# Fitting an antibody to the strands of Hfq

An exposed stretch of beta strands poses a mixed chemical problem. Backbone groups need precisely placed hydrogen-bond partners, while oily side chains lie beside charged ones that are costly to pull out of water. The RNA-binding protein Hfq presents such a surface, and the binder here is an antibody Fv, a pair of heavy and light variable domains.

Target sequence: MAERSQNLQDLFLNSVRKQKISLTIFLINGVKLTGIVTSFDNFCVLLRRDGHSQLVYKHAISTIMPSQPVQMFEGEEA

Starting design: VH: QITLKESGPTLVKPTQTLTLTCTVSGFSVTSYMVHWIRQPPGKALEWLGVIYPSNQLAYNAAFMSRLTITKDNSKNQVVLTMNNMDPVDTATYYCAREDIDYFGLDYWGQGTLVTVSS VL: DIQMTQSPSSLSASVGDRVTITCKASQDISNYLAWYQQKPGKAPKLLIYDASKRATGVPDRFSGSGYGTDFTFTISSLQPEDIATYFCQQVYGTRTTFGQGTKLEIK

Computed backbone of the complex, before any changes:
């Protein structure tokens, strides 16, 4: 029996990671990054772009804009 | 075909408000960033602002007080409004598209020369 | 805001020459840098994105390199049709900025 996520943030991040959806991440300091989420934990998101990885602290993130629609509830039945 | 085209007045008087419309075809303003850039005659490119698919905005700090960018998703149009025009604002104004996955302005409009004079 | 300092401001070279233009960013921008060609009376054209990748249809003689703050644009063998002004642009900040431009002429 699968345990459902209770955290909207984790659900979103896990969905984009599994679907390999490219993101634009806006930081509170006025820069933007693009890449694919390869991993995350409670504090950080690991973003991969062009063979490079960046560790992004979640509390520095303002907005995340996916490049395409994100299916938020993994495992939804057709 | 991907195109952008700037339209609006080519002559404005000092203190008047400039309104330019960028009409795009071949892509949706809900999927790409659209920027406004200007170039005074014989001078460097000067970035004015951007509107994102999310409607998030960023403006050049030097123009923030006079500049508004809006878009109409149904018409596939992005509108630049710039208040209190001055002769130093005489320039060719461009709209340009930025790819969401790889940053850079991959398609530009042809530009429109706006002259600000009495 | 992030400043882009481009050099030289103008450059004259012969057909077949190797041409190099540089841009320096006021802070680390990773490889979030683009290069543009602008011919007189025309809109700029994207040549290089991600500091080193050629845009579609751009000839192999155009290349870019760099990471962090120092970036280089190279034309390996200058052609007559390469007469233009070249601009760099940082695309790291949400407030993007252009370099001052380099006017390239052929002797």
């Amino acid at each position: 029996m699968a345990e459902r996520s209770q955290n909207l943030q984790d659900l979103f991040l896990n969905s984009v990671r599994k679907q390999k959806i490219s993101l634009t991440i806006f930081l509170i300091n006025g820069v933007k990054l693009t890449g694919i989420v390869t991993s995350f934990d409670n504090f950080c998101v690991l973003l991969r772009r062009d063979g490079h990885s960046q560790l992004v602290y979640k509390h520095a993130i303002s907005t995340i804009m996916p490049s395409q629609p994100v299916q938020m509830f993994e495992g939804e039945e057709a | 075909q991907i195109t952008l085209k700037e339209s609006g007045p080519t002559l404005v008087k000092p203190t008047q408000t400039l309104t330019l419309t960028c009409t795009v075809s071949g892509f949706s303003v809900t999927s790409y960033m659209v920027h406004w850039i200007r170039q005074p005659p014989g001078k460097a490119l000067e970035w004015l602002g951007v509107i994102y698919p999310s409607n998030q905005l960023a403006y050049n700090a030097a123009f923030m007080s006079r500049l508004t960018i809006t878009k109409d998703n149904s018409k596939n149009q992005v509108v630049l409004t710039m208040n209190n025009m001055d002769p130093v604002d005489t320039a060719t104004y461009y709209c340009a598209r930025e790819d969401i996955d790889y940053f850079g302005l991959d398609y530009w409009g042809q530009g429109t020369l706006v002259t600000v004079s009495s | 805001d992030i400043q882009m300092t481009q050099s030289p401001s103008s450059l004259s070279a012969s057909v077949g020459d190797r041409v190099t233009i540089t841009c320096k960013a006021s802070q680390d921008i990773s490889n979030y840098l683009a290069w543009y060609q602008q011919k007189p009376g025309k809109a700029p054209k994207l040549l290089i994105y991600d500091a080193s990748k050629r845009a579609t249809g751009v000839p192999d003689r155009f290349s870019g390199s760099g990471y962090g703050t120092d970036f280089t644009f190279t034309i390996s063998s200058l052609q007559p049709e390469d007469i233009a002004t070249y601009f760099c642009q940082q695309v790291y900040g949400t407030r993007t900025t252009f370099g001052q431009g380099t006017k390239l002429e052929i002797k």

All structures and binding outcomes here are computed estimates, and none has been measured. Residues are numbered sequentially along each chain, and every design is compared with the working design, the best one so far.

At the start, the heavy chain's CDR-H2 loop covers target Phe26 and Met65, and CDR-H3 reaches from target Lys32 to Ser67. On the light chain, CDR-L3 runs along target Gly30 to Leu33, while CDR-L1 and CDR-L2 meet target Arg49 and Asp50.

## CDR-L3 and the strand edge

Do glutamate in place of light Val91 and isoleucine in place of light Thr94 make the modelled binder stickier to Hfq? No, it is predicted to be far less sticky, and the starting design stays.

In CDR-L3, Val91 hydrogen-bonds through its backbone to target Lys32, while Thr94 sits among target Phe26, Gly30, Val31 and Lys32. The variant has no reliable pose, so its contacts are unknown. Burying a carboxylate may be costly, but either mutation could be responsible.

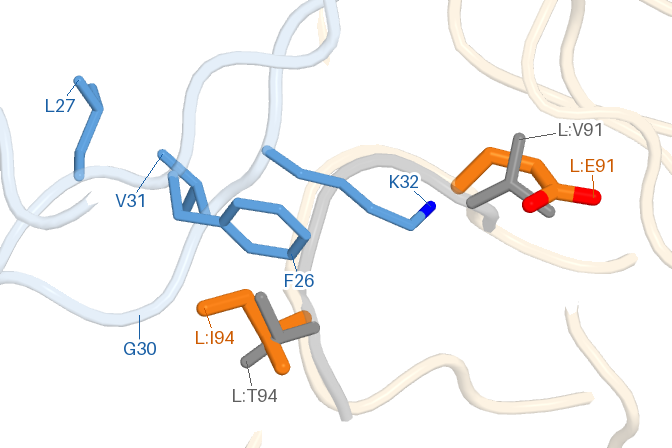
Light Glu91 and Ile94 are laid onto the earlier pose near target Phe26 and Gly30 to Lys32, with old side chains gray, new ones orange and target residues blue. The close-ups each come from a single predicted structure, whose polar contacts are dashed; a bond that most other predictions lack is treated as absent in the text.

With alanine in place of heavy Asp101 and phenylalanine in place of light Tyr92, is the variant expected to bind more tightly than the working design? Yes, the prediction is tighter binding, and both mutations carry forward.

Asp101 in CDR-H3 hydrogen-bonds to target Ser22, whereas alanine only grazes Ser22 and Thr34. Light Phe92 keeps tyrosine's contact with target Val31 and its backbone pairing with Lys32, but loses Leu33. Heavy Tyr52 and light Thr94 also stop resting against target Lys32. These losses don't explain the gain, though shedding polar groups may make the surface cheaper to bury.

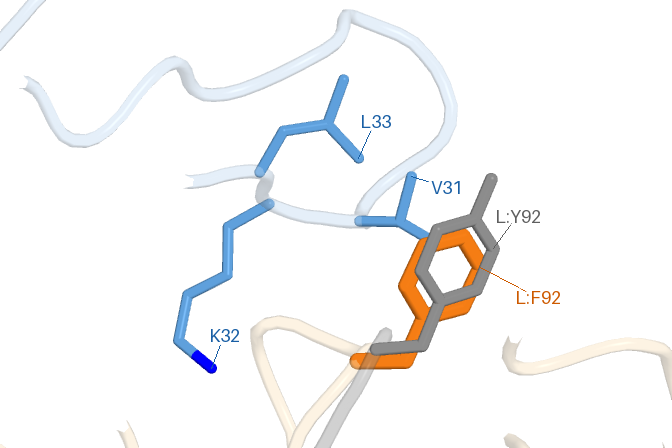
Phenylalanine replaces light Tyr92 beside target Val31, Lys32 and Leu33.

Can a design with aspartate in place of heavy Ala101 and isoleucine in place of light Thr94 out-bind the working design in the model? No, it is predicted to fall short, and neither mutation is kept.

The restored aspartate now hydrogen-bonds to target Ser67. Isoleucine preserves threonine's packing and backbone pairing with target Gly30, but lacks the hydroxyl that also bonds to that residue's backbone. Either the returning charge or the missing hydroxyl could account for the decline.

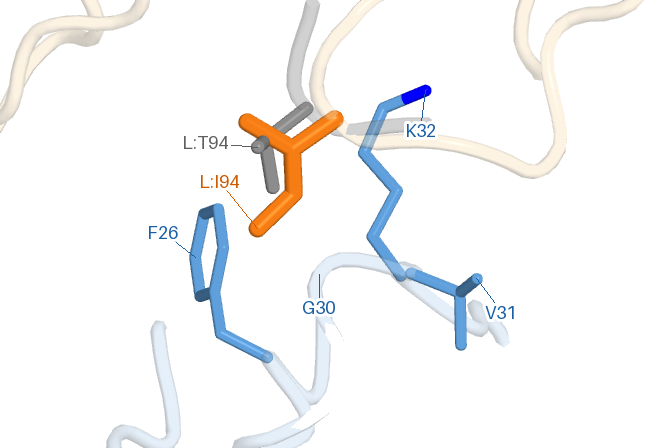
Isoleucine replaces light Thr94 among target Phe26, Gly30, Val31 and Lys32.

## The aromatic contacts and their neighbors

What do arginine in place of heavy Tyr52 and glutamate in place of light Asp50 do to predicted affinity? They lower it sharply, so the working design stands.

Tyr52 in CDR-H2 lies against target Phe26 and Met65, and light Asp50 in CDR-L2 forms a salt bridge with target Arg49. No dependable pose emerges for the variant. Arginine seems a poor match for that oily patch, although the longer acid may also upset the salt bridge.

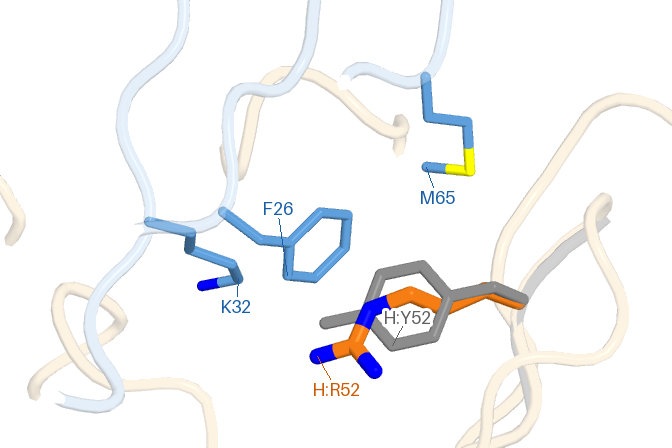
Arginine in place of heavy Tyr52 is overlaid on the earlier pose with target Phe26, Lys32 and Met65.

Are serine in place of heavy Phe103 and tryptophan in place of light Phe92 expected to make the binder stickier? No, it comes out far less sticky in the model, and both are dropped.

Phe103 in CDR-H3 spreads across target Thr24, Lys32, Leu33 and Thr34, a surface that serine is too small to cover. Tryptophan might also crowd the spot beside target Val31. With the variant's placement uncertain, both explanations remain guesses.

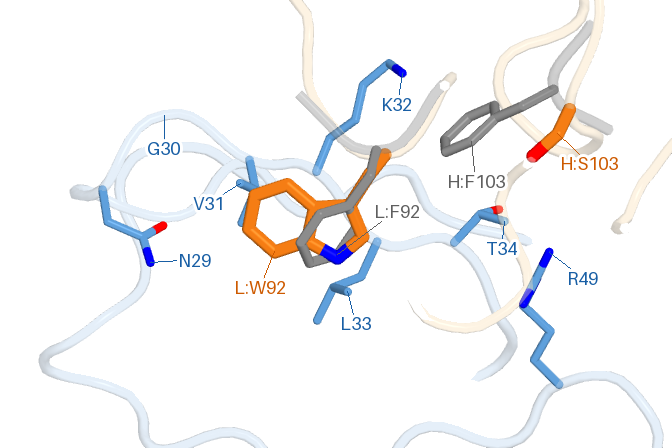
Heavy Ser103 and light Trp92 are set on the earlier pose near target Asn29 to Thr34 and Arg49.

Does a design with serine in place of light Tyr32 and tryptophan in place of light Asp50 bind more tightly in the model? No, its predicted binding is much weaker, and it is set aside.

Tyr32 in CDR-L1 does two jobs, leaning on target Leu33 and Arg49 while hydrogen-bonding to the backbone of Thr34. Serine probably cannot reach that far, and tryptophan has no charge to pair with target Arg49. The variant cannot be placed with confidence.

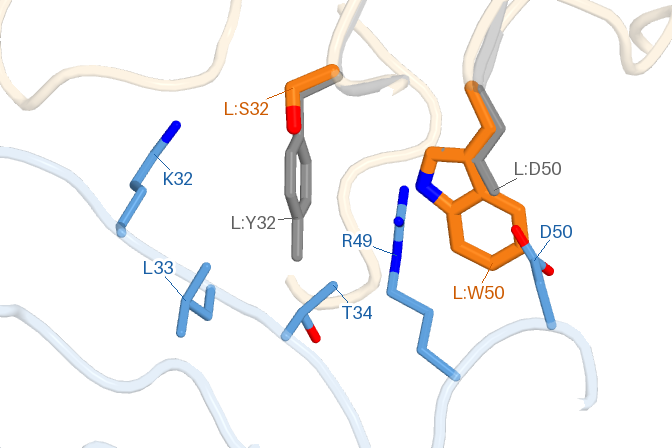
Light Ser32 and Trp50 are superimposed on the earlier pose by target Leu33, Thr34, Arg49 and Asp50.

Can leucine in place of heavy Gln56 and serine in place of heavy Ile100 beat the working design's predicted binding? No, the pair falls far short and is not kept.

Gln56 in CDR-H2 touches target Phe26. Ile100 in CDR-H3 rests on target Met65 and Ser67, and its backbone hydrogen-bonds to Thr24. The new contacts cannot be trusted, but lost bulk at position 100 is one plausible cause, and leucine may contribute too.

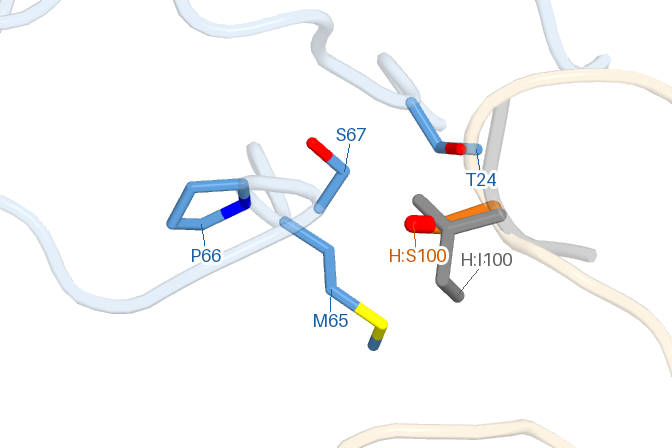
Serine replaces heavy Ile100 near target Thr24, Met65, Pro66 and Ser67.

## Along target Val31 to Thr34

What does asparagine in place of light Phe92 do to computed affinity? It lowers it greatly, and phenylalanine stays.

Phe92 covers target Val31 and pairs its backbone with that of Lys32. Asparagine could in principle make the same backbone bond, yet the model finds no convincing pose. Because this mutation comes alone, it suggests that a nonpolar side chain matters here, perhaps by sheltering that bond from water.

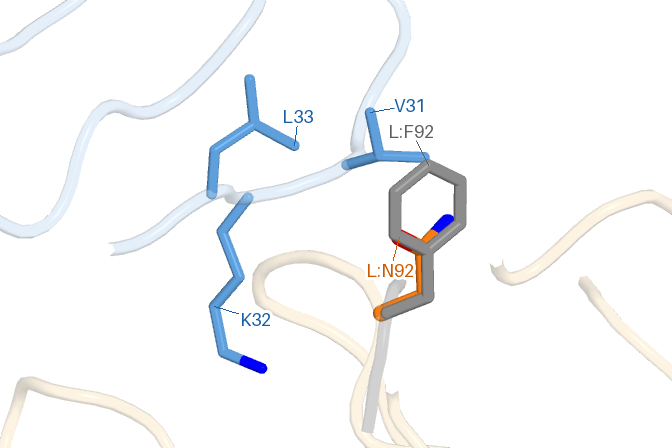
Asparagine in place of light Phe92 is laid onto the earlier pose beside target Val31, Lys32 and Leu33.

Do leucine in place of light Phe92 and valine in place of light Thr94 make the modelled binder stickier? No, it is predicted to be about equally sticky, so the working design is unchanged.

Leucine retains both the contact with target Val31 and the backbone bond to Lys32. Valine gives up threonine's side-chain bond to target Gly30, keeps the backbone pairing and adds contact with Lys32. Position 92 therefore seems to manage without a ring, at least alongside valine.

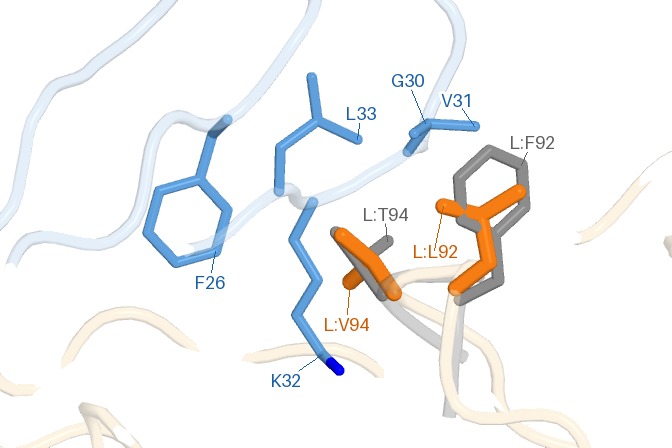
Light Leu92 and Val94 appear with target Phe26 and Gly30 to Leu33.

With glutamine in place of heavy Phe103 and asparagine in place of light Tyr32, is binding predicted to be tighter? No, it is expected to be far looser, and both rings are retained.

The two aromatic residues share target Leu33 and Thr34, with Phe103 extending to target Thr24 and Tyr32 to target Arg49. Smaller, polar amides probably cannot supply the same broad packing. No reliable pose results, and the loss cannot be divided between the mutations.

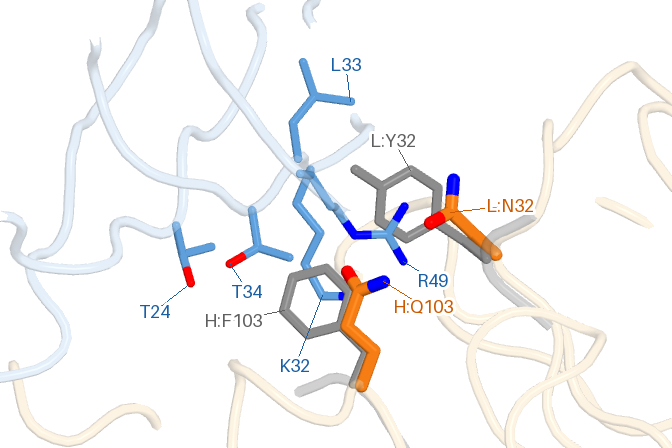
Heavy Gln103 and light Asn32 are overlaid on the earlier pose with target Thr24, Lys32 to Thr34 and Arg49.

## Around the target's charged side chains

Can a design with aspartate in place of light Lys53 out-bind the working design in the model? No, its predicted binding falls short, and lysine remains.

Lys53 in CDR-L2 forms a salt bridge with target Asp50. Aspartate puts a negative charge beside that same acid, so the likely cause is an attraction turned into a repulsion.

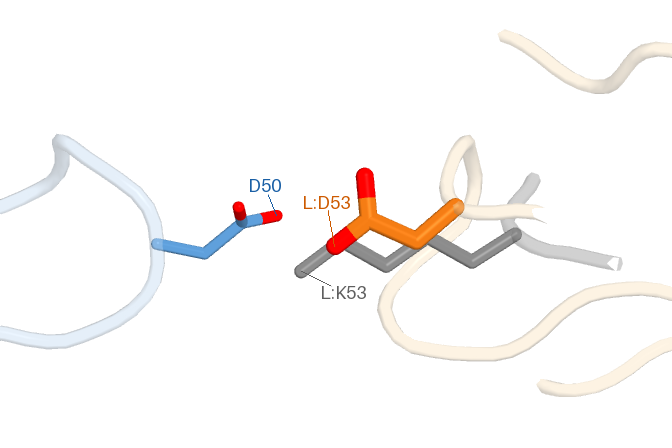
Aspartate replaces light Lys53 opposite target Asp50.

What do glycine in place of heavy Met33 and isoleucine in place of light Thr94 do to predicted affinity? They raise it, and both join the working design.

Neither methionine nor glycine at this CDR-H1 position makes steady contact with Hfq, but the surroundings of target Lys32 change. It gains a salt bridge with heavy Glu98, a hydrogen bond with heavy Tyr52 and packing from light Ile94, while losing its bond to the backbone of light Val91. Threonine's hydroxyl bond to target Gly30 disappears, and heavy Ile100 lets go of target Thr24 and Met65.

Removing methionine may give the loops room to settle around the lysine. Isoleucine also appears in two earlier, weaker designs, so context seems to matter, and neither mutation can take sole credit.

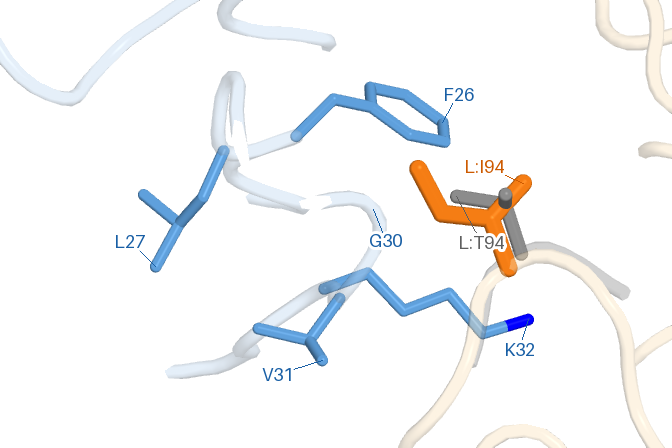
Isoleucine replaces light Thr94 beside target Phe26, Leu27 and Gly30 to Lys32.

Are arginine in place of heavy Tyr52 and glutamate in place of light Lys53 expected to make the binder stickier? No, the prediction is far less sticky, and neither carries forward.

Tyr52 now bonds to target Lys32 as well as covering Phe26 and Met65. Arginine would bring positive charge toward that lysine, while glutamate would trade the salt bridge with target Asp50 for like charges. Both could hurt, though the pose is too uncertain to show it.

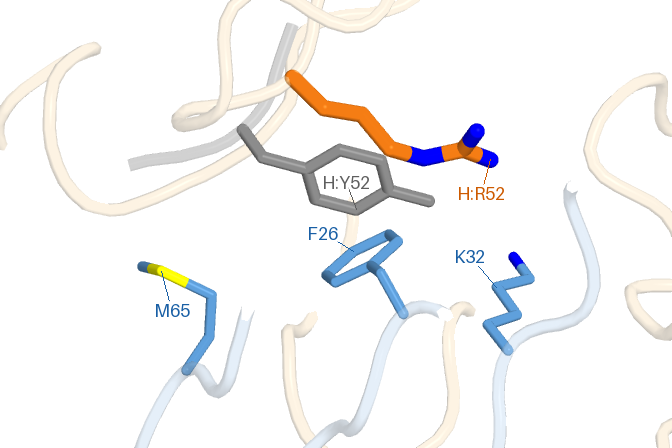
Arginine replaces heavy Tyr52 near target Phe26, Lys32 and Met65.

## Where CDR-H3 and CDR-L3 meet the target

Does a design with histidine in place of heavy Ile100 bind more tightly in the model? Yes, it is predicted to hold more tightly, and it becomes the working design.

Isoleucine's remaining contact is with target Ser67. Histidine keeps it and adds a hydrogen bond from its own backbone to target Thr34. This gain belongs to a single mutation, and since the new bond uses the main chain, the ring may help by adjusting how the loop sits.

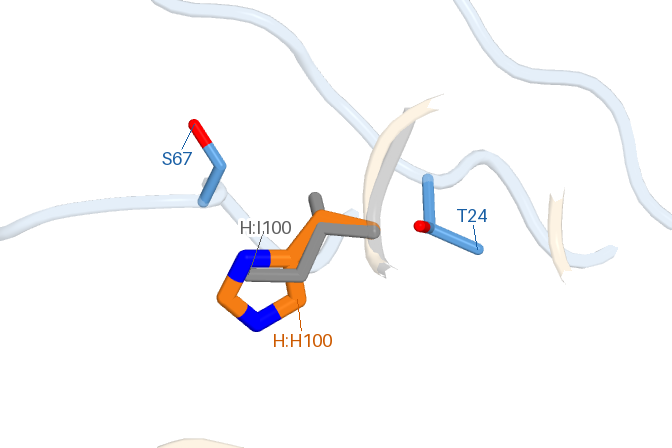
Histidine replaces heavy Ile100 near target Thr24 and Ser67.

Can alanine in place of both heavy His100 and light Ile94 yield a design predicted to out-bind the working one? No, it falls far short in the model, and both mutations are discarded.

Heavy Ala100 only brushes target Thr24, Thr34 and Ser67, and the hydrogen bond to Thr34 is gone. Light Ala94 keeps its backbone pairing with target Gly30 but loses isoleucine's packing. Backbone pairing apparently cannot make up for stripping both side chains.

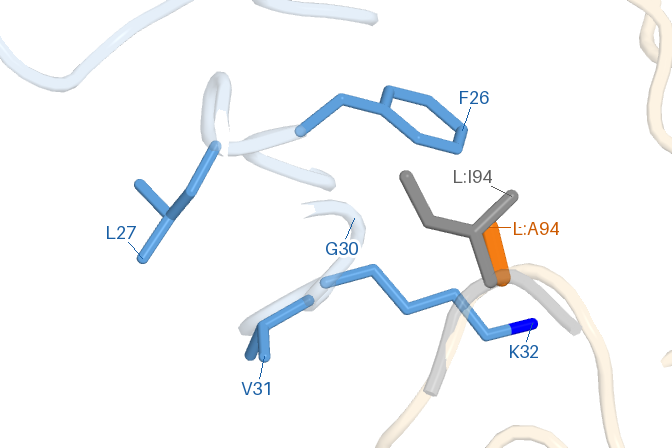
Alanine replaces light Ile94 beside target Phe26, Leu27 and Gly30 to Lys32.

## The whole interface

The best design overall is: VH: QITLKESGPTLVKPTQTLTLTCTVSGFSVTSYGVHWIRQPPGKALEWLGVIYPSNQLAYNAAFMSRLTITKDNSKNQVVLTMNNMDPVDTATYYCAREDHAYFGLDYWGQGTLVTVSS VL: DIQMTQSPSSLSASVGDRVTITCKASQDISNYLAWYQQKPGKAPKLLIYDASKRATGVPDRFSGSGYGTDFTFTISSLQPEDIATYFCQQVFGIRTTFGQGTKLEIK

It carries heavy Gly33, His100 and Ala101 with light Phe92 and Ile94. It is predicted to bind far better than the start, and its interface is modelled with confidence.

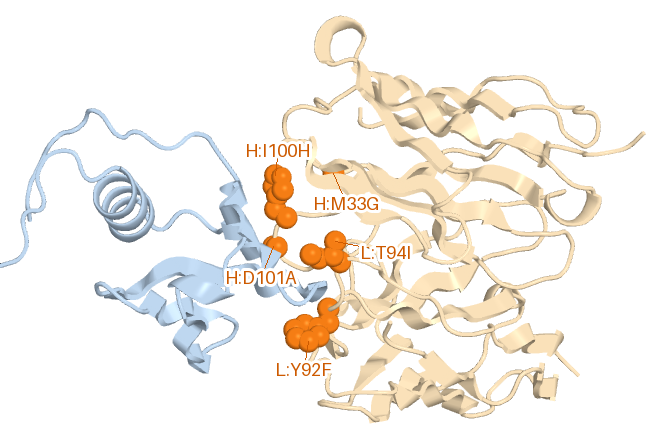
The final complex shows Hfq in pale blue and the binder in pale orange, with side chains that differ from the start as orange spheres.

The predictions favor backbone pairing with target Gly30 and Lys32, backed by nonpolar side chains: phenylalanine, or perhaps leucine, at light 92 and a branched residue at light 94. They favor keeping the rings of heavy Tyr52 over target Phe26 and Met65, and of heavy Phe103 and light Tyr32 around target Leu33, although these are only ever changed alongside another residue. Histidine is preferred to isoleucine at heavy 100, and small residues at heavy 33 and 101 each belong to an improving pair.

The favored design also matches charges, with heavy Glu98 facing target Lys32, light Asp50 facing target Arg49, and light Lys53 facing target Asp50. The predictions argue most directly against an acid at light 53 and a small polar side chain at light 92. On the evidence of paired mutations, they also discourage glutamate at light 91, arginine at heavy 52, and cutting the main packing side chains down to alanine or serine.